# Substitutions in a minibinder against a hydrogenase maturation protease

The target is a hydrogenase maturation protease from Desulfovibrionales.

Target sequence: MDWSKMFNSRVVVFGCGNVLYADDGIGPALIAALEKDPDVPDDVALLDVGTSIRGLLFDMVLSDKLPERVVVVDAVTQSDREPGEIFEIDVDQMDPKKISDFTLHQFPTTNLLKELRDSTGIDLKILVVQSAYIPEAMEEGLSPTLQAKLPELMAKVKTYF

Starting minibinder: GEEEREEMRQAAKAALFQIYDNAPSGELQGRLFRQVKAAHLFYRKHGDAAELRRRLREILAQL

Here is the predicted structure of the unmutated complex.
Amino acid sequence: MDWSKMFNSRVVVFGCGNVLYADDGIGPALIAALEKDPDVPDDVALLDVGTSIRGLLFDMVLSDKLPERVVVVDAVTQSDREPGEIFEIDVDQMDPKKISDFTLHQFPTTNLLKELRDSTGIDLKILVVQSAYIPEAMEEGLSPTLQAKLPELMAKVKTYF
Amino acid sequence: GEEEREEMRQAAKAALFQIYDNAPSGELQGRLFRQVKAAHLFYRKHGDAAELRRRLREILAQL
Repeated sequence: MDWSKMFNSRVVVFGCGNVLYADDGIGPALIAALEKDPDVPDDVALLDVGTSIRGLLFDMVLSDKLPERVVVVDAVTQSDREPGEIFEIDVDQMDPKKISDFTLHQFPTTNLLKELRDSTGIDLKILVVQSAYIPEAMEEGLSPTLQAKLPELMAKVKTYF
Repeated sequence: GEEEREEMRQAAKAALFQIYDNAPSGELQGRLFRQVKAAHLFYRKHGDAAELRRRLREILAQL
């Protein structure tokens, strides 16, 4: 864990999800791709958090040194979105009953993201990709749909730098 | 020293986990998070570990 980089960077990007379940691995896949990208500034931290973002958010709540911006990247499954569609989520407009649409994997995480922003002043961006395929059994590798969208997702994330 | 500060940070973090897991509403959760943050900040300024532990117990008692 690059703990000090998370707290000393201007922008932190969290890639969320489970690489073992196809499109649920989009967050980690994005981080891996950005790590190879020479255009990523030195003051941007890139963290593959898997399914374990909550403890890191608590570390931020307790820290006296914080980034200016946190970008959370994850997969979603929403009934009115097209597979591969990339869009932002407004944490103030999230319906608690739609928590299953947000693959951060735990209900109280949306409240924690709100509280982090409200208590710290961090500029919070939640960027998501509509999944095309998340299997019941382990299956590594993005669907062709999401693989094709990865360059567009990288470009969008870089607009937050 | 450094070891005590890390121990106190971990104590505050443990309290945040307890609040996260056990608060019955988002409103109470947020209020208690802010109390933990304030108590930890007071510890960072004054170095009084016993006072931090006392405040954390009082905060968790509100669950």

All structures and effects on binding come from computational prediction, and none has been measured.

## Contacts around the target's Phe58 and Glu115

The first candidate, L16P/Y20L, ranks far lower than the starting design and cannot be placed reliably on the target. In binder helix 1, Leu16 originally rests against the target's Phe58 and Leu62, while Tyr20 meets Arg54, Phe58 and Pro108 and hydrogen-bonds to Thr109. Proline may distort the helix, although this pair alone cannot separate the two substitutions.

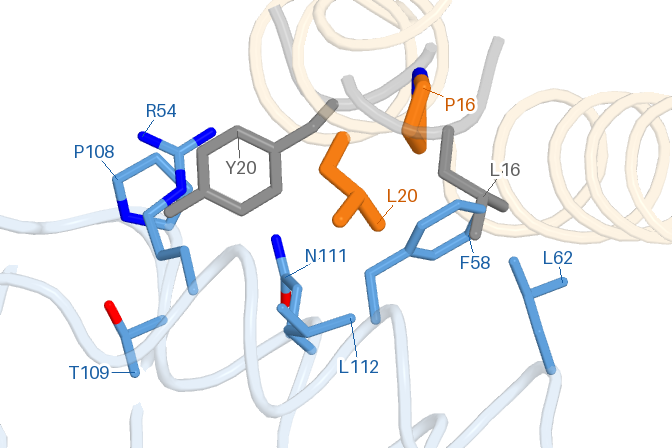
L16P/Y20L near target Arg54, Phe58, Leu62 and Thr109, with old side chains in gray, new ones in orange and target residues in blue. Throughout, dashed lines are the polar contacts of just the one model drawn; the text goes by what most predictions agree on, which may be fewer bonds.

Y20L alone leaves predicted binding about unchanged. Leucine keeps the contacts with target Arg54 and Phe58 but gives up Pro108 and the hydrogen bond to Thr109. Those interactions appear dispensable, which points to proline as the main problem in the previous candidate.

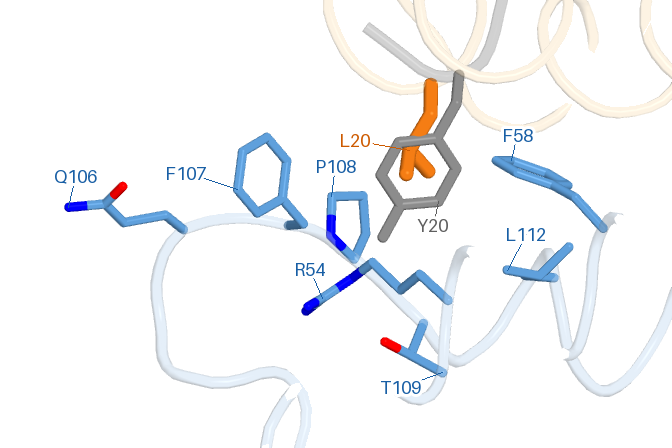
Y20L beside target Arg54, Phe58, Pro108 and Thr109.

F17M, also in helix 1, is predicted to weaken binding. The binder's Phe17 covers target Arg54, Gly55 and Phe58, whereas methionine reaches only Phe58. Small contact shifts occur elsewhere, but the loss of reach toward Arg54 is a plausible cause.

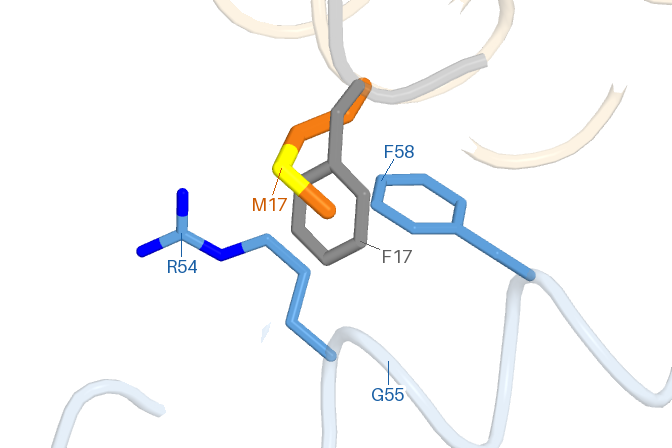
F17M with target Arg54, Gly55 and Phe58.

In helix 2, G30F ranks lower than the starting design. Gly30 only grazes the target's Glu115, and the new ring lies against target Asn111. The added contact brings no net benefit, and the contacts alone do not explain the decline.

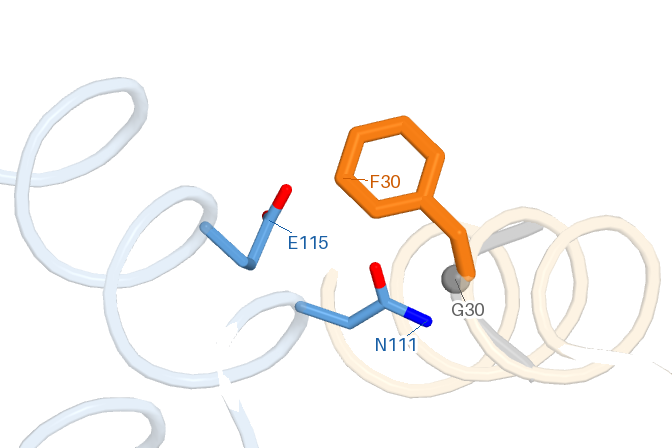
G30F near target Asn111 and Glu115, with the old binder laid onto the new pose.

With R9M/F17L, predicted binding weakens greatly, and no dependable bound arrangement emerges. The pair removes both the salt bridge from binder Arg9 to target Asp59 and the aromatic ring that spans target Arg54, Gly55 and Phe58. Either loss could contribute.

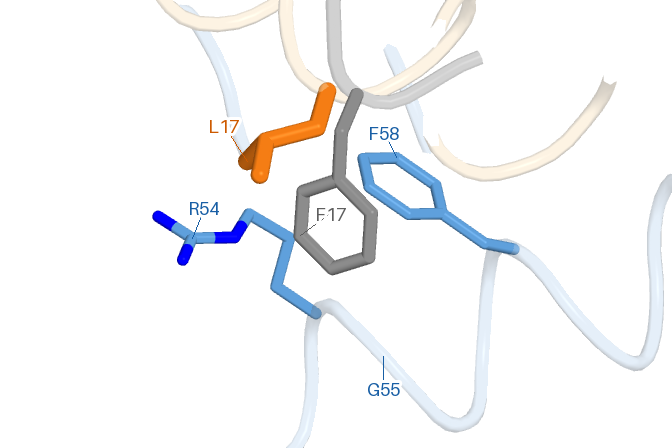
The F17L substitution beside target Arg54, Gly55 and Phe58.

The candidate G30A/R34K ranks lower. Alanine, like glycine, makes only marginal contact with target Glu115. The binder's Arg34 lies along that glutamate and forms a salt bridge with it, while Lys34 finds no stable partner here despite its equal charge. Losing this pairing may matter, but the effect of the alanine is not isolated.

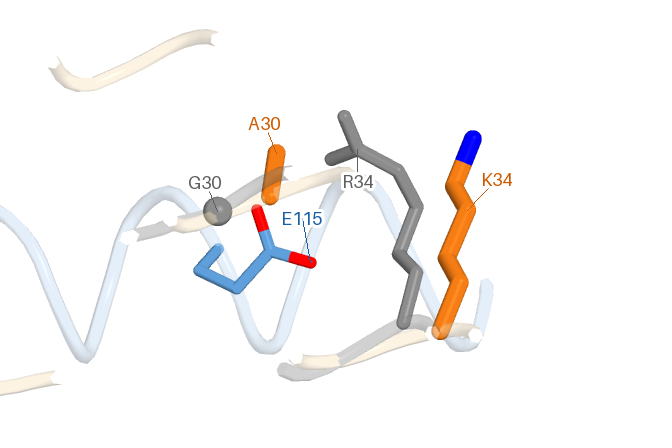
G30A/R34K with the target's Glu115.

A12M/K13N is predicted to weaken binding sharply, leaving the binder's placement uncertain. In the starting design, Ala12 touches target Leu62, and Lys13 runs past Gly55 and Phe58 to form a salt bridge with Asp59. Asparagine has neither the length nor the charge for that role, though the larger residue at position 12 cannot be excluded as a cause from this candidate alone.

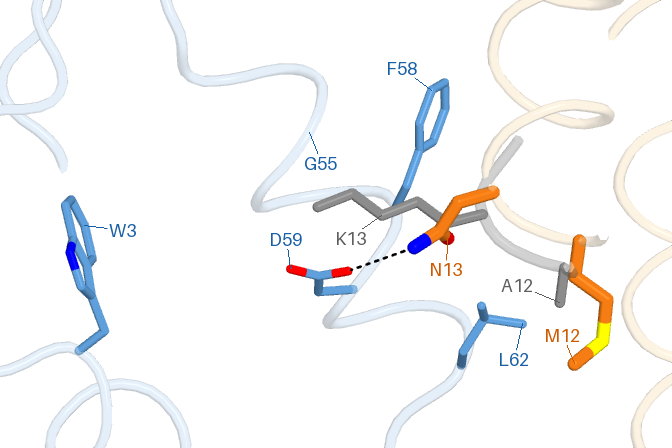
A12M/K13N among target Gly55, Phe58, Asp59 and Leu62.

Y20P/R34K ranks about level with the starting design. Pro20 makes no lasting contact, but the neighboring binder residue Asp21 now meets target Thr109, and Lys34 lies against Glu115 without a salt bridge. Neither Tyr20 nor the Arg34 salt bridge appears essential. The decline with G30A/R34K may therefore reflect the alanine or that particular combination.

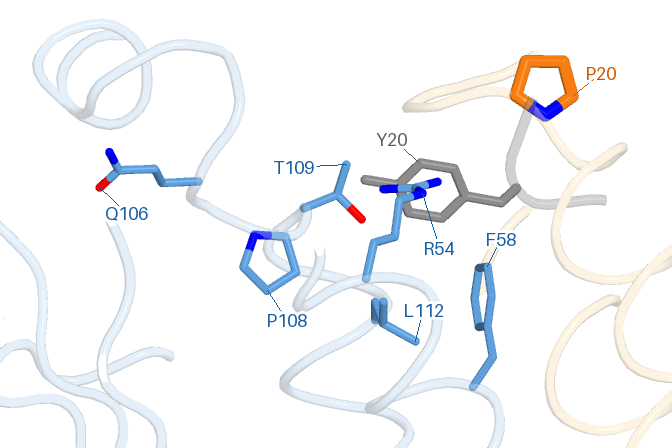
The Y20P substitution near target Arg54, Phe58, Pro108 and Thr109.

## Helix 1 along the target's Arg54 to Leu62

L16V ranks far lower, and the prediction does not settle on a reliable complex. Valine is hydrophobic like leucine, but it is shorter, branches next to the backbone and is less favorable in a helix. The patch formed by target Phe58 and Leu62 thus seems to need the reach and shape of binder Leu16 as well as its nonpolar character.

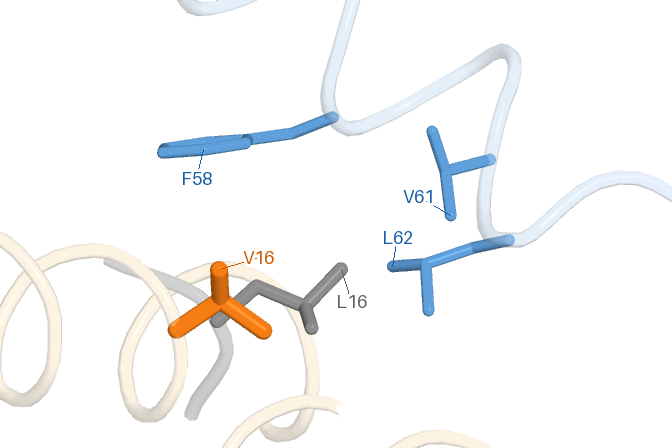
L16V facing target Phe58, Val61 and Leu62.

F17Q has little effect on predicted binding. Glutamine stays against target Phe58 and replaces the ring's contact with Arg54 by a hydrogen bond, while some packing elsewhere is lost, including that of binder Phe33 against Phe58. Taken with F17M, this suggests that position 17 need not be aromatic if it still engages Arg54.

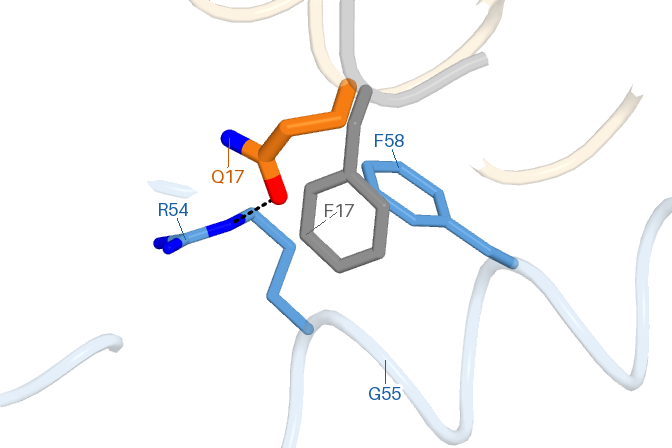
F17Q alongside target Arg54, Gly55 and Phe58.

For L16K/Q29E, the predicted loss of binding is large, and the bound position is unresolved. Lysine puts a charge where Leu16 meets the nonpolar target residues Phe58 and Leu62, whereas binder Gln29 only brushes Pro108 and Asn111. Position 16 is the likelier cause, although it is not isolated here. The starting design remains the running best.

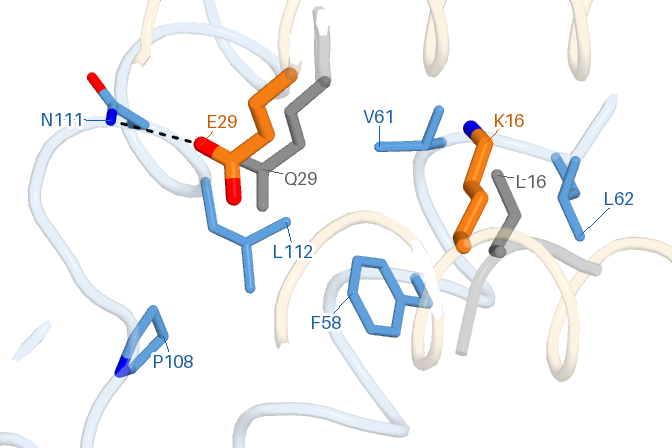
L16K/Q29E with target Phe58, Leu62, Pro108 and Asn111.

## The ends of helix 2 and the surface around target Leu62

G26L/R44K is predicted to strengthen binding and becomes the running best. Gly26 hardly reaches target Asn111, while leucine settles against both Asn111 and Ile99. At the other end of helix 2, Lys44 preserves arginine's salt bridge to target Asp64, also lies against that residue and hydrogen-bonds to the backbone of Leu62. Either end of the helix could account for the gain.

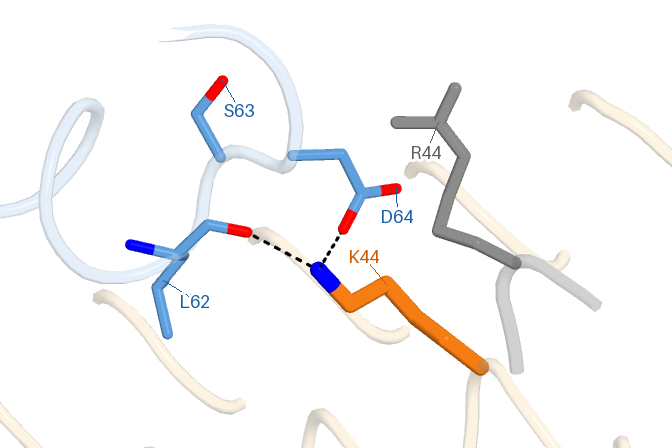
The R44K substitution beside target Leu62, Ser63 and Asp64.

Added to that design, A12M ranks higher and is carried forward. Methionine meets target Leu62 as alanine does, probably covering more of its nonpolar surface. Neighboring contacts also shift: binder Arg9 reaches Leu62, His40 takes over the backbone hydrogen bond from Lys44, and Phe33 moves from target Phe58 to Val61. The result implicates K13N in the earlier A12M/K13N decline, although the background differs.

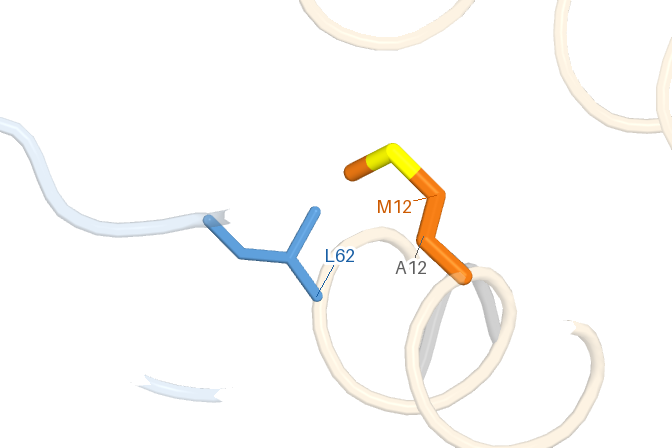
A12M next to the target's Leu62.

F17E/K37Y is predicted to strengthen binding further, and both substitutions join the running best. Glu17 retains the contact with target Phe58 and forms a salt bridge with Arg54, a good match for its negative charge. Lys37 touches target Ser119 and hydrogen-bonds to the backbone of Val61, whereas the broader Tyr37 lies across Val61, Ser119 and Thr120. Binder Phe33 also gains Leu116, while the Lys44 salt bridge and the His40 hydrogen bond disappear. Neither substitution can be credited separately.

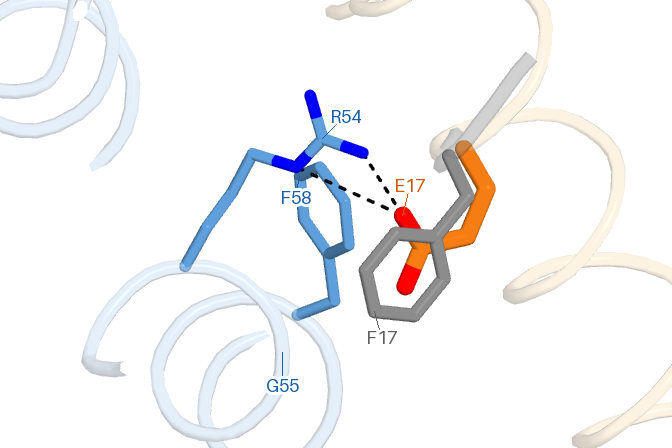
The F17E substitution with target Arg54, Gly55 and Phe58.

## The hydrophobic center and its rim

L16Q/R34Q ranks far below the running best, with no trustworthy model of the complex. One glutamine places a polar amide at the site facing target Phe58 and Leu62, and the other removes the charge that pairs with Glu115. Because Y20P/R34K tolerates the loss of that salt bridge, position 16 is again the stronger suspect.

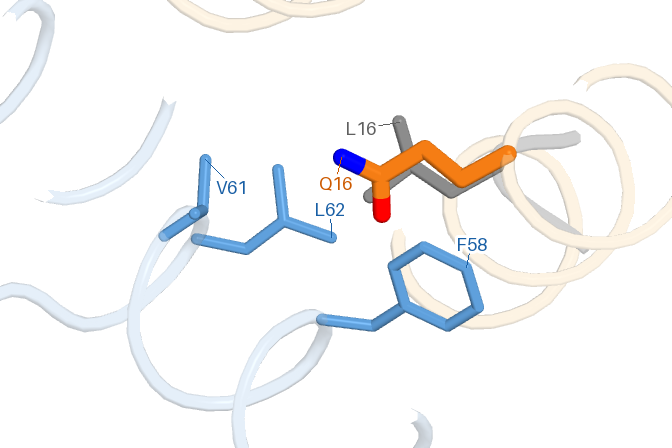
The L16Q substitution facing target Phe58, Val61 and Leu62.

With H40Y, predicted binding stays much the same, and histidine is retained. Tyrosine keeps the contact with target Leu62 and adds hydrogen bonds to the backbone of Leu62 and Ser63, while binder Phe33 loses Leu116. These changes may offset each other, or the new bonds may offer little over bonds to water.

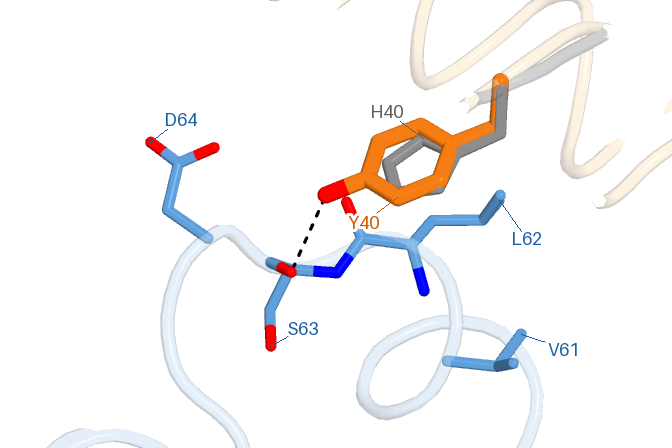
H40Y near target Val61, Leu62, Ser63 and Asp64.

L16Y/F33M ranks lower and is not kept. Tyr16 maintains leucine's contacts with target Phe58 and Leu62 and adds Val61. Met33 keeps target Leu112 and gains Phe58, but gives up the contacts of Phe33 with Val61, Glu115 and Leu116. Reduced coverage at position 33 or a poorer fit of the bulky tyrosine could explain the result.

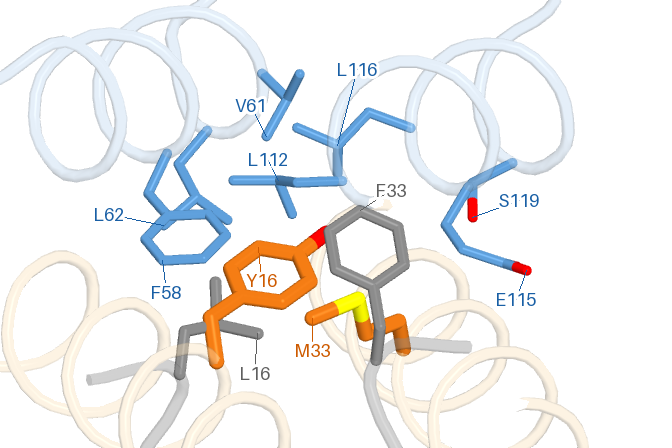
L16Y/F33M among target Phe58, Val61, Leu62, Leu112, Glu115 and Leu116.

L26G/K44R, which restores the starting residues at both positions, ranks about the same as the running best and does not replace it. Gly26 trades leucine's side-chain contact with target Asn111 for a backbone hydrogen bond. Lys44 by now only skims Ser63 and Asp64, whereas Arg44 rests against Asp64 and hydrogen-bonds to its backbone. The earlier advantage of G26L/R44K appears to depend on the rest of the interface.

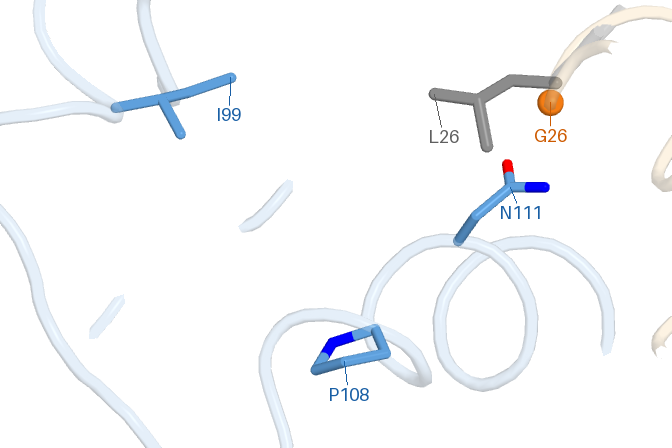
The L26G substitution near target Ile99, Pro108 and Asn111.

## The interface as a whole

The best design overall carries A12M/F17E/G26L/K37Y/R44K. It ranks far higher than the starting design, and its interface is predicted with confidence.

Final sequence: GEEEREEMRQAMKAALEQIYDNAPSLELQGRLFRQVYAAHLFYKKHGDAAELRRRLREILAQL

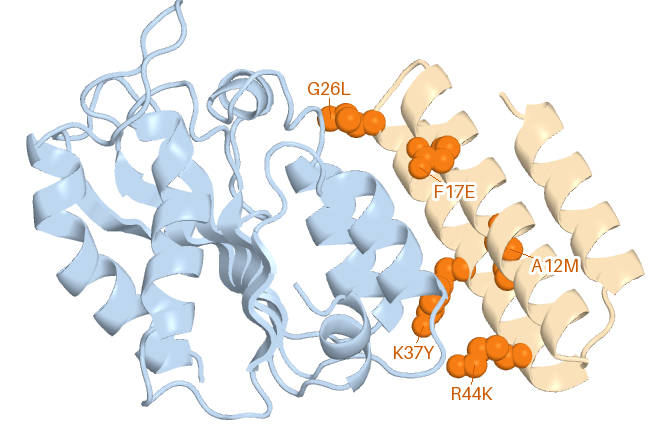
The final complex, with the target in pale blue, the binder in pale orange and side chains that differ from the start as orange spheres.

The predictions favor a binder that covers the target's Phe58 and Leu62 with well-fitted nonpolar side chains. Binder Leu16 is the clearest requirement, since every candidate that replaces it ranks lower, even with valine as the sole change. Methionine is preferred to alanine at position 12, and histidine or tyrosine at position 40 covers Leu62 from helix 2.

Beside this patch, the predictions favor complementary charge. Binder Lys13 pairs with target Asp59, while Glu17 and Asp21 pair with Arg54. Position 17 fares best when it reaches both Arg54 and Phe58, as phenylalanine, glutamine and glutamate do. On helix 2, the favored design uses aromatic rings, with Phe33 against target Val61, Leu112, Glu115 and Leu116 and Tyr37 against Val61, Ser119 and Thr120. The evidence for Lys13, Glu17, Phe33 and Tyr37 comes only from paired substitutions. Binder positions 20, 26 and 44 are more permissive, and Arg34, which pairs with target Glu115, can give way to lysine in at least one setting.

The predictions argue against shortening Leu16 or placing proline or a polar or charged side chain there, against methionine at position 17, and against a bulky ring in place of Gly30. With less certainty, they also disfavor alanine at position 30, leucine at position 17 combined with the loss of Arg9, and a short, neutral replacement for Lys13.